# Side-chain swaps in a minibinder against an Apibacter DUF1508 protein

The target was a DUF1508 domain-containing protein from Apibacter.

Target sequence: MFEIFKDKEGAFFFRLKEKNGQIILESDGYTQKTNCQKGISSVKRNSKNEDRFEVKQASNKKWMFSLKSGNGQLVGTSSYFDSETDAKNGVRTVMKTAPVSETVDLSK

Starting binder: NNFAMREGPGGLPAMTIPEMIERLRHILATRRLSRASRDALAEILDTLEHDEIDASEFRLLKRIVRETLRAEQ

Structure prediction before any mutation:
Amino acid sequence: MFEIFKDKEGAFFFRLKEKNGQIILESDGYTQKTNCQKGISSVKRNSKNEDRFEVKQASNKKWMFSLKSGNGQLVGTSSYFDSETDAKNGVRTVMKTAPVSETVDLSK
Amino acid sequence: NNFAMREGPGGLPAMTIPEMIERLRHILATRRLSRASRDALAEILDTLEHDEIDASEFRLLKRIVRETLRAEQ
Repeated sequence: MFEIFKDKEGAFFFRLKEKNGQIILESDGYTQKTNCQKGISSVKRNSKNEDRFEVKQASNKKWMFSLKSGNGQLVGTSSYFDSETDAKNGVRTVMKTAPVSETVDLSK
Repeated sequence: NNFAMREGPGGLPAMTIPEMIERLRHILATRRLSRASRDALAEILDTLEHDEIDASEFRLLKRIVRETLRAEQ
């Protein structure tokens, strides 16, 4: 499930949550909700292509992944994972769930 | 100060690494924080000051800062 939420400074974010409530992908902030909604659409399209994901080790030795659009623009980032295998499993979860997930707007 | 009004490519609000460093230094110097929150923010500040990080890791660090400060309210 995608959620749109707003921080106290008024910026809009989206996040993709698993059924257990765990956040697996999140955007950076948008000043306009419509661009946040376009970001969700971009995740749905790009998550169908495994090549649009990058799994890497972060500076603190944990693992993470990112999702980019076809033009290389960064669309979303994962949480930290303890292992490369966990990060790769996270990629597969996003690929499976993002295209079919509904969106709930919590910023209202 | 219009940081919340700035947008990067694709309409995302932009905050640069130097701007986040300045913000974290100010917060750590002036705010009353739990020990756990202070330690978490100090670790992020150290990372931003001393390591090369790319855009995706910076976004994750910004998220952690946001959630840490939310927990202090």

All structures and binding changes described here were computed, not measured.

## 1. L12I/R66F

Judged against the starting baseline, the L12I/R66F variant's predicted hold on the target was looser. Binder Leu12 had rested against target Tyr30, while binder Arg66 had lain on target Phe5 and Phe13 and paired with Glu26. Phenylalanine cannot form that salt bridge, a possible cause, but no reliable pose emerged to check.

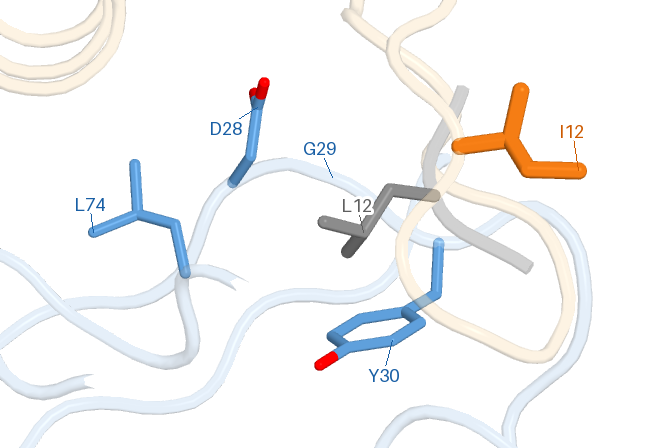
L12I overlaid on the baseline pose near target Asp28 and Tyr30, with the old side chain gray, the new one orange and target residues blue. The close-ups each come from a single predicted structure, whose polar contacts are dashed; the text counts only contacts that most of the models share.

## 2. S56Y/L60Y

With S56Y/L60Y in the binder, predicted affinity fell sharply. In binder helix 3, Ser56 had hydrogen-bonded to target Lys56 and touched Leu74, and Leu60 had nestled against target Met64, Ser79 and Tyr80. The variant could not be placed confidently; the tyrosines may have been too bulky for this face.

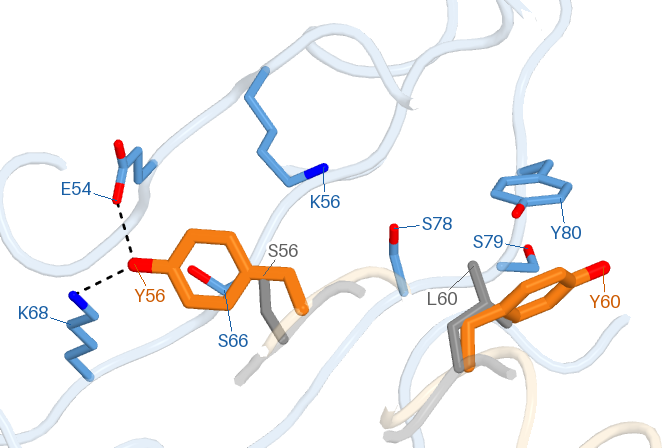
S56Y/L60Y beside target Lys56, Ser79 and Tyr80.

## 3. M5N/P9L

Variant M5N/P9L was predicted to preserve affinity. Binder loop position 5 made no lasting contact with either side chain. In strand 1, Pro9 had grazed target Gln73, whereas Leu9 reached target Tyr30. That hydrophobic contact brought no net benefit, and the baseline stayed.

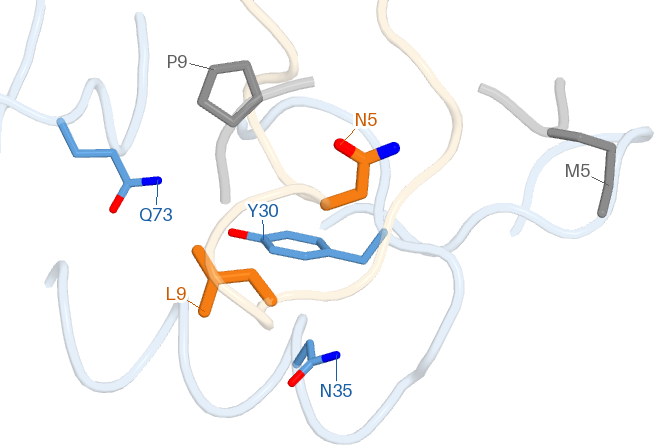
M5N/P9L near target Tyr30, Asn35 and Gln73, with the old binder overlaid on the new pose.

## 4. R59N/L60Y

Relative to the baseline, R59N/L60Y loosened the modelled grip. Arg59, in binder helix 3, had formed a salt bridge with target Asp28 and stretched along Leu74 and Thr77. Asparagine was probably too short and polar to cover that surface, although Leu60 changed too and the new arrangement was uncertain.

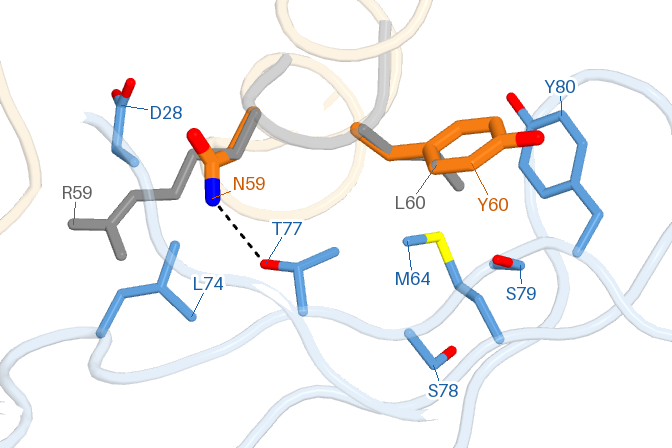
R59N/L60Y among target Asp28, Met64, Leu74 and Tyr80.

## 5. R23E/R63L

Introducing R23E/R63L lowered computed affinity. Arg23 in binder helix 1 had paired with target Glu9, and Arg63 in helix 3 had engaged target Glu26 and the Ser78 backbone. No dependable pose resulted, but removing positive charge opposite these acidic residues plausibly contributed.

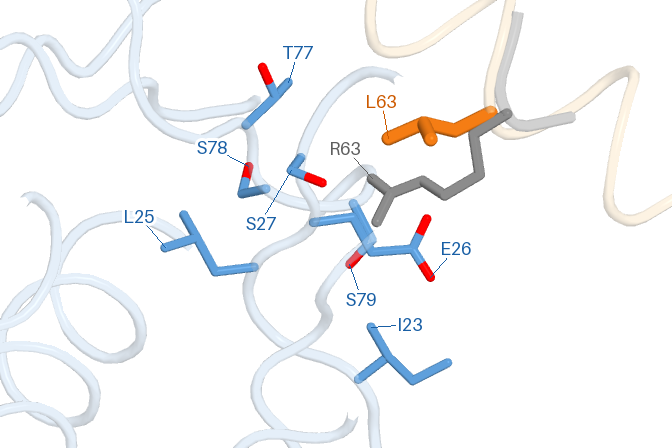
R63L beside target Glu26, Thr77 and Ser78.

## 6. L12A/L60A

Variant L12A/L60A was classed as affinity-lowering in the prediction. Its contacts could not be assigned, but alanines would presumably reach less of the surface that the binder's leucines had covered, around target Tyr30 and around Met64 and Tyr80.

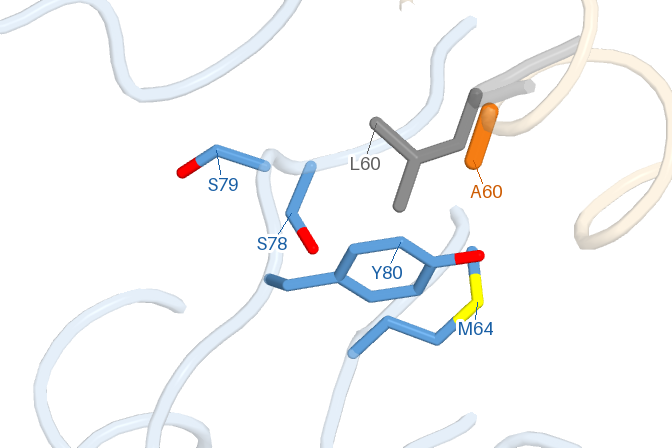
L60A facing target Met64, Ser79 and Tyr80.

## 7. R6S/G10A

The expected hold of R6S/G10A was neither firmer nor looser than the baseline's. In the binder's loops, Ser6 exchanged arginine's faint contact with target Thr31 for a hydrogen bond to the Gly29 backbone. Binder position 10 remained peripheral, brushing target Thr31 and Asn35 instead of Tyr30 and Gln73. Neither swap was kept.

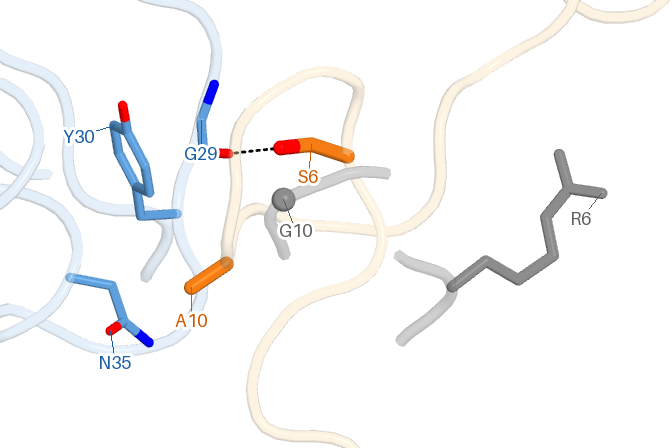
R6S/G10A near target Gly29, Tyr30 and Asn35, with the old binder overlaid on the new pose.

## 8. D54N/R66H

When D54N/R66H entered the binder, predicted affinity dropped steeply. Binder loop residue Asp54 had paired with target Lys56, and binder Arg66 with target Glu26. Neutral asparagine and mostly uncharged histidine would be poor substitutes in those salt bridges, though no trustworthy pose supported this inference.

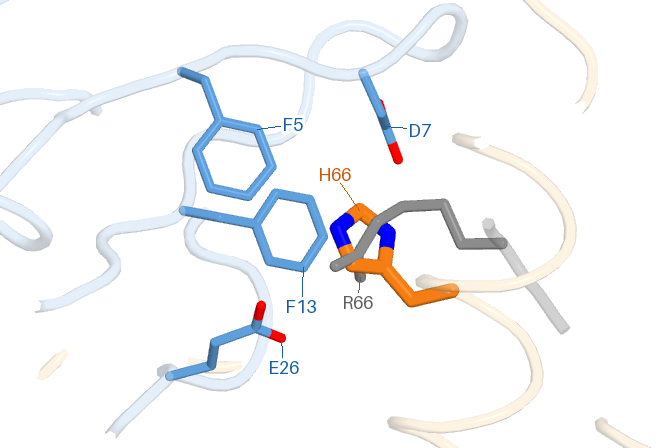
R66H beside target Phe5, Asp7, Phe13 and Glu26.

## 9. L12S/L60Y

Variant L12S/L60Y was modelled as strongly affinity-lowering. Its placement was unresolved. A small polar serine in binder strand 2 may have forfeited packing against target Tyr30, compounding a poor fit of binder Tyr60 near target Met64.

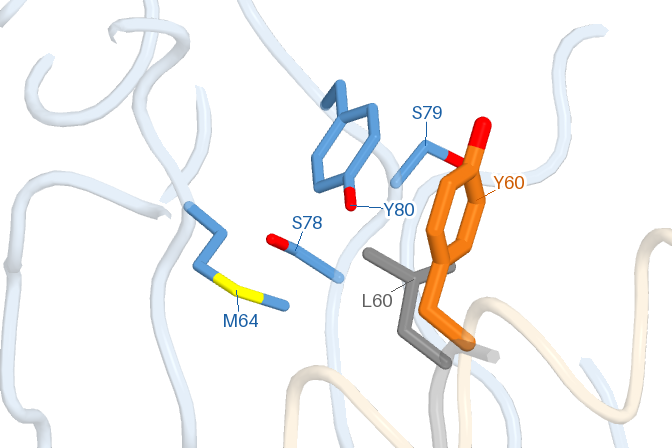
L60Y against target Met64, Ser79 and Tyr80.

## 10. M5N/E57F

Against the baseline, the predicted hold of M5N/E57F was far looser. Glu57, in binder helix 3, had touched target Ala58 and Met64 and hydrogen-bonded to the side chain and backbone of Ser59. A phenyl ring cannot make those bonds, and M5N had been tolerated in step 3, so E57F was the likelier cause, although no credible pose was obtained.

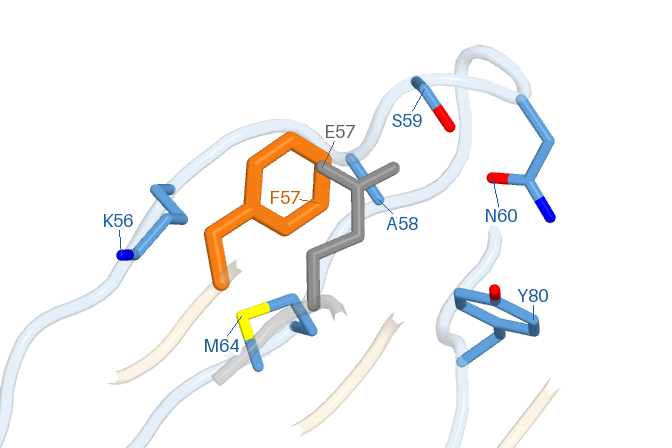
E57F near target Ala58, Ser59 and Met64.

## 11. P9L/R59M

With P9L/R59M in the binder, predicted affinity rose greatly, and this variant became the baseline. Binder Met59 gave up the salt bridge to target Asp28 but still lay against Asp28, Leu74 and Thr77, and added Gly76. Binder Leu9 only skimmed target Ala11, Gly29 and Thr31. Elsewhere, binder Arg63 gained a hydrogen bond to target Thr77, and binder Arg66 left target Phe5.

Because P9L had accompanied no improvement in step 3, methionine probably mattered more. Its long, flexible, nonpolar chain may have suited this patch better than arginine or asparagine.

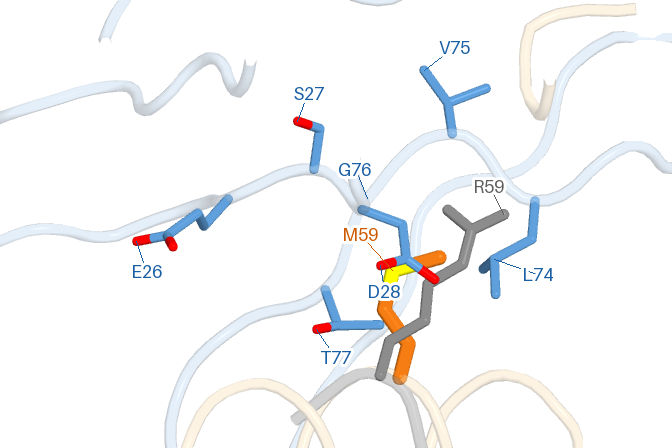
R59M among target Asp28, Leu74, Gly76 and Thr77.

## 12. N1L/L60M

Variant N1L/L60M was computed to be affinity-lowering. The binder's first residue lost its backbone hydrogen bond to target Gln73, while Met60 retained leucine's target partners, Met64, Ser79 and Tyr80. Either the lost bond or a subtler mismatch in shape could have been responsible.

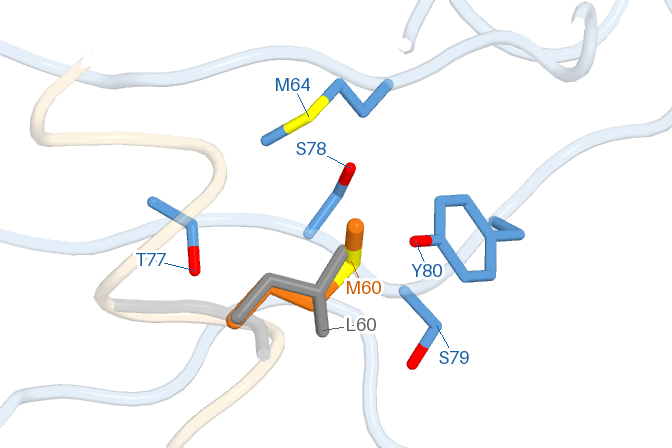
L60M beside target Met64, Ser79 and Tyr80.

## 13. P13V/S56A

Compared with the baseline, P13V/S56A had a firmer predicted hold, and both swaps were carried forward. Pro13, in binder strand 2, had made no steady contact. Val13 formed a backbone-to-backbone hydrogen bond with target Gly29 and leaned on Gly29 and Thr31. Unlike proline, valine has a backbone NH, which may have helped the strand pair with the target.

The pose shifted, bringing binder Met5 onto target Ala11, and binder Glu7 and the Gly11 backbone onto target Thr31. Binder Ala56 stayed against target Leu74 but lost serine's bond to Lys56. Neither swap was tested alone.

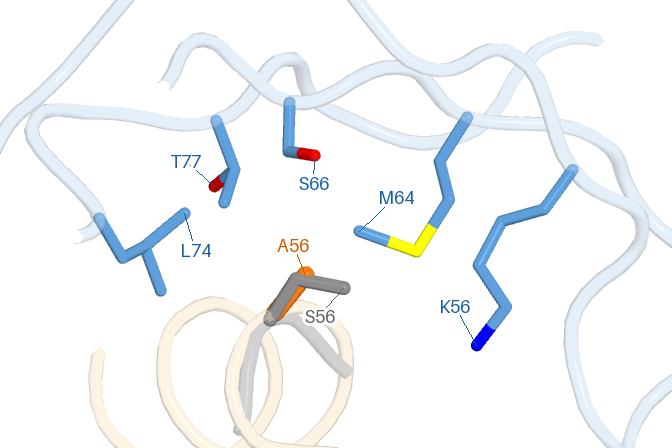
S56A near target Lys56, Met64 and Leu74.

## 14. R6V/E57I

Putting R6V/E57I into the binder reduced expected affinity. Binder Ile57 still touched target Ala58 and Met64, but lacked glutamate's hydrogen bonds to Ser59 and its salt bridge to Lys56. Binder Val6 made no persistent contact, and neighbouring Glu7 left target Thr31. As in step 10, nonpolar bulk seemed a poor replacement for the carboxylate.

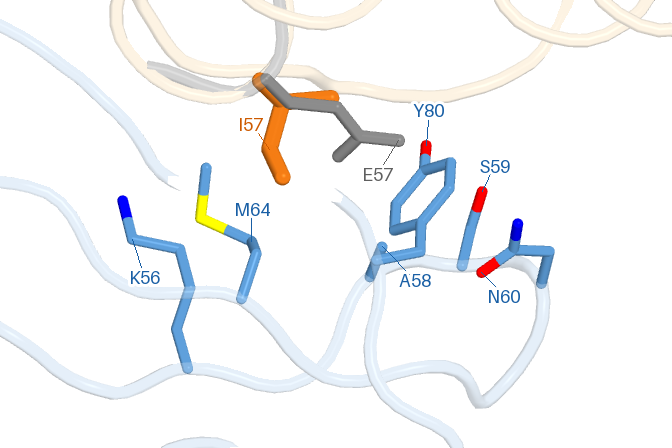
E57I beside target Lys56, Ala58, Ser59 and Met64.

## 15. E7S/L60W

Variant E7S/L60W was predicted to lower affinity severely. In binder strand 1, Ser7 preserved glutamate's contacts with target Thr31. Binder Trp60 met target Met64 and Tyr80 but no longer Ser79, and binder Asp51, Asp54 and Glu57 each lost packing. The large indole may have pushed this region away from the target.

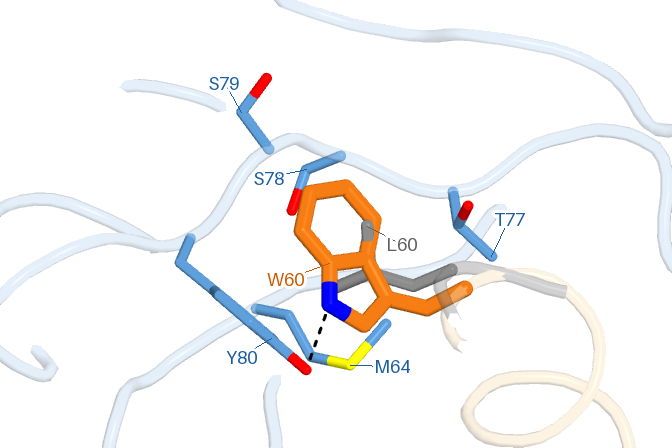
L60W near target Met64, Ser79 and Tyr80.

## 16. V13H/R63K

The modelled hold of V13H/R63K was looser than the baseline's. Binder His13 reached target Ala11 and Phe13 but lost the backbone bond to Gly29, while binder Met5 left target Ala11 and binder Glu7 left target Thr31. Binder Lys63 kept the salt bridge to target Glu26, yet traded arginine's hydrogen bonds with Glu26, Thr77 and Ser78 for bonding to Ser79. Either disruption could explain the decline.

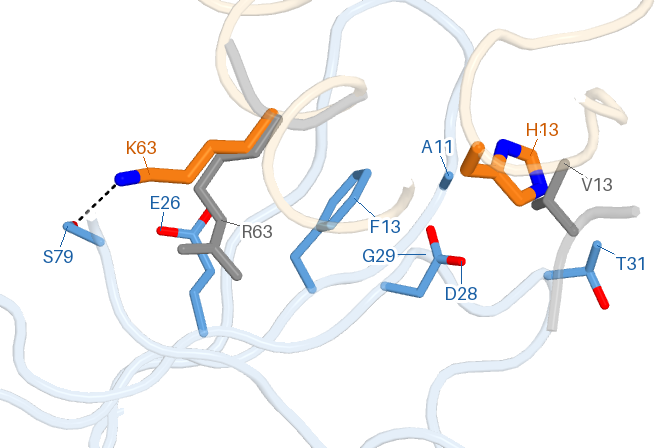
V13H/R63K among target Ala11, Phe13, Glu26, Gly29 and Ser79.

## What the predictions favored

The best design carried P9L/P13V/S56A/R59M and had a confidently modelled interface, with predicted binding far better than the start's.

Final binder: NNFAMREGLGGLVAMTIPEMIERLRHILATRRLSRASRDALAEILDTLEHDEIDAAEFMLLKRIVRETLRAEQ

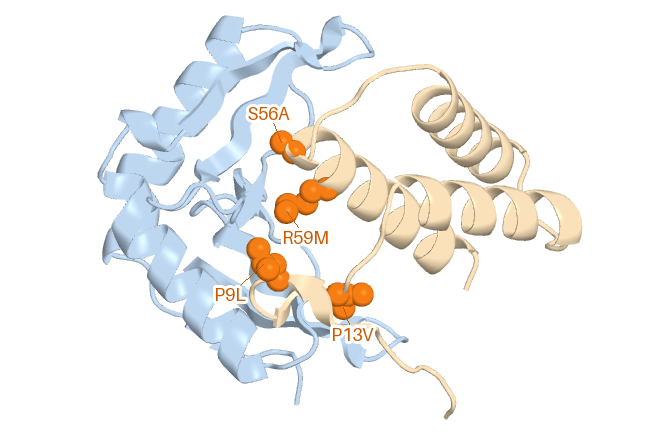
The final complex, with the target pale blue, the binder pale orange and side chains that differ from the start as orange spheres.

Since swaps came in pairs, preferences at single positions remained inferences. Binder helix 3 carried most of the interface. There the predictions favored moderately sized nonpolar side chains: Met59 against target Leu74, Gly76 and Thr77, and Leu60 against target Met64 and Tyr80, with a small residue at binder position 56. In strand 2, they favored Leu12 on target Tyr30 and Val13 paired with the target's Gly29 backbone.

Around this packing, they favored complementary charges: binder Asp54 and Glu57 at target Lys56, binder Arg63 and Arg66 at target Glu26, and binder Arg23 at target Glu9. The variants to avoid, by these predictions, removed those charges, replaced Leu12, or exchanged Leu60 for another shape, especially an aromatic ring.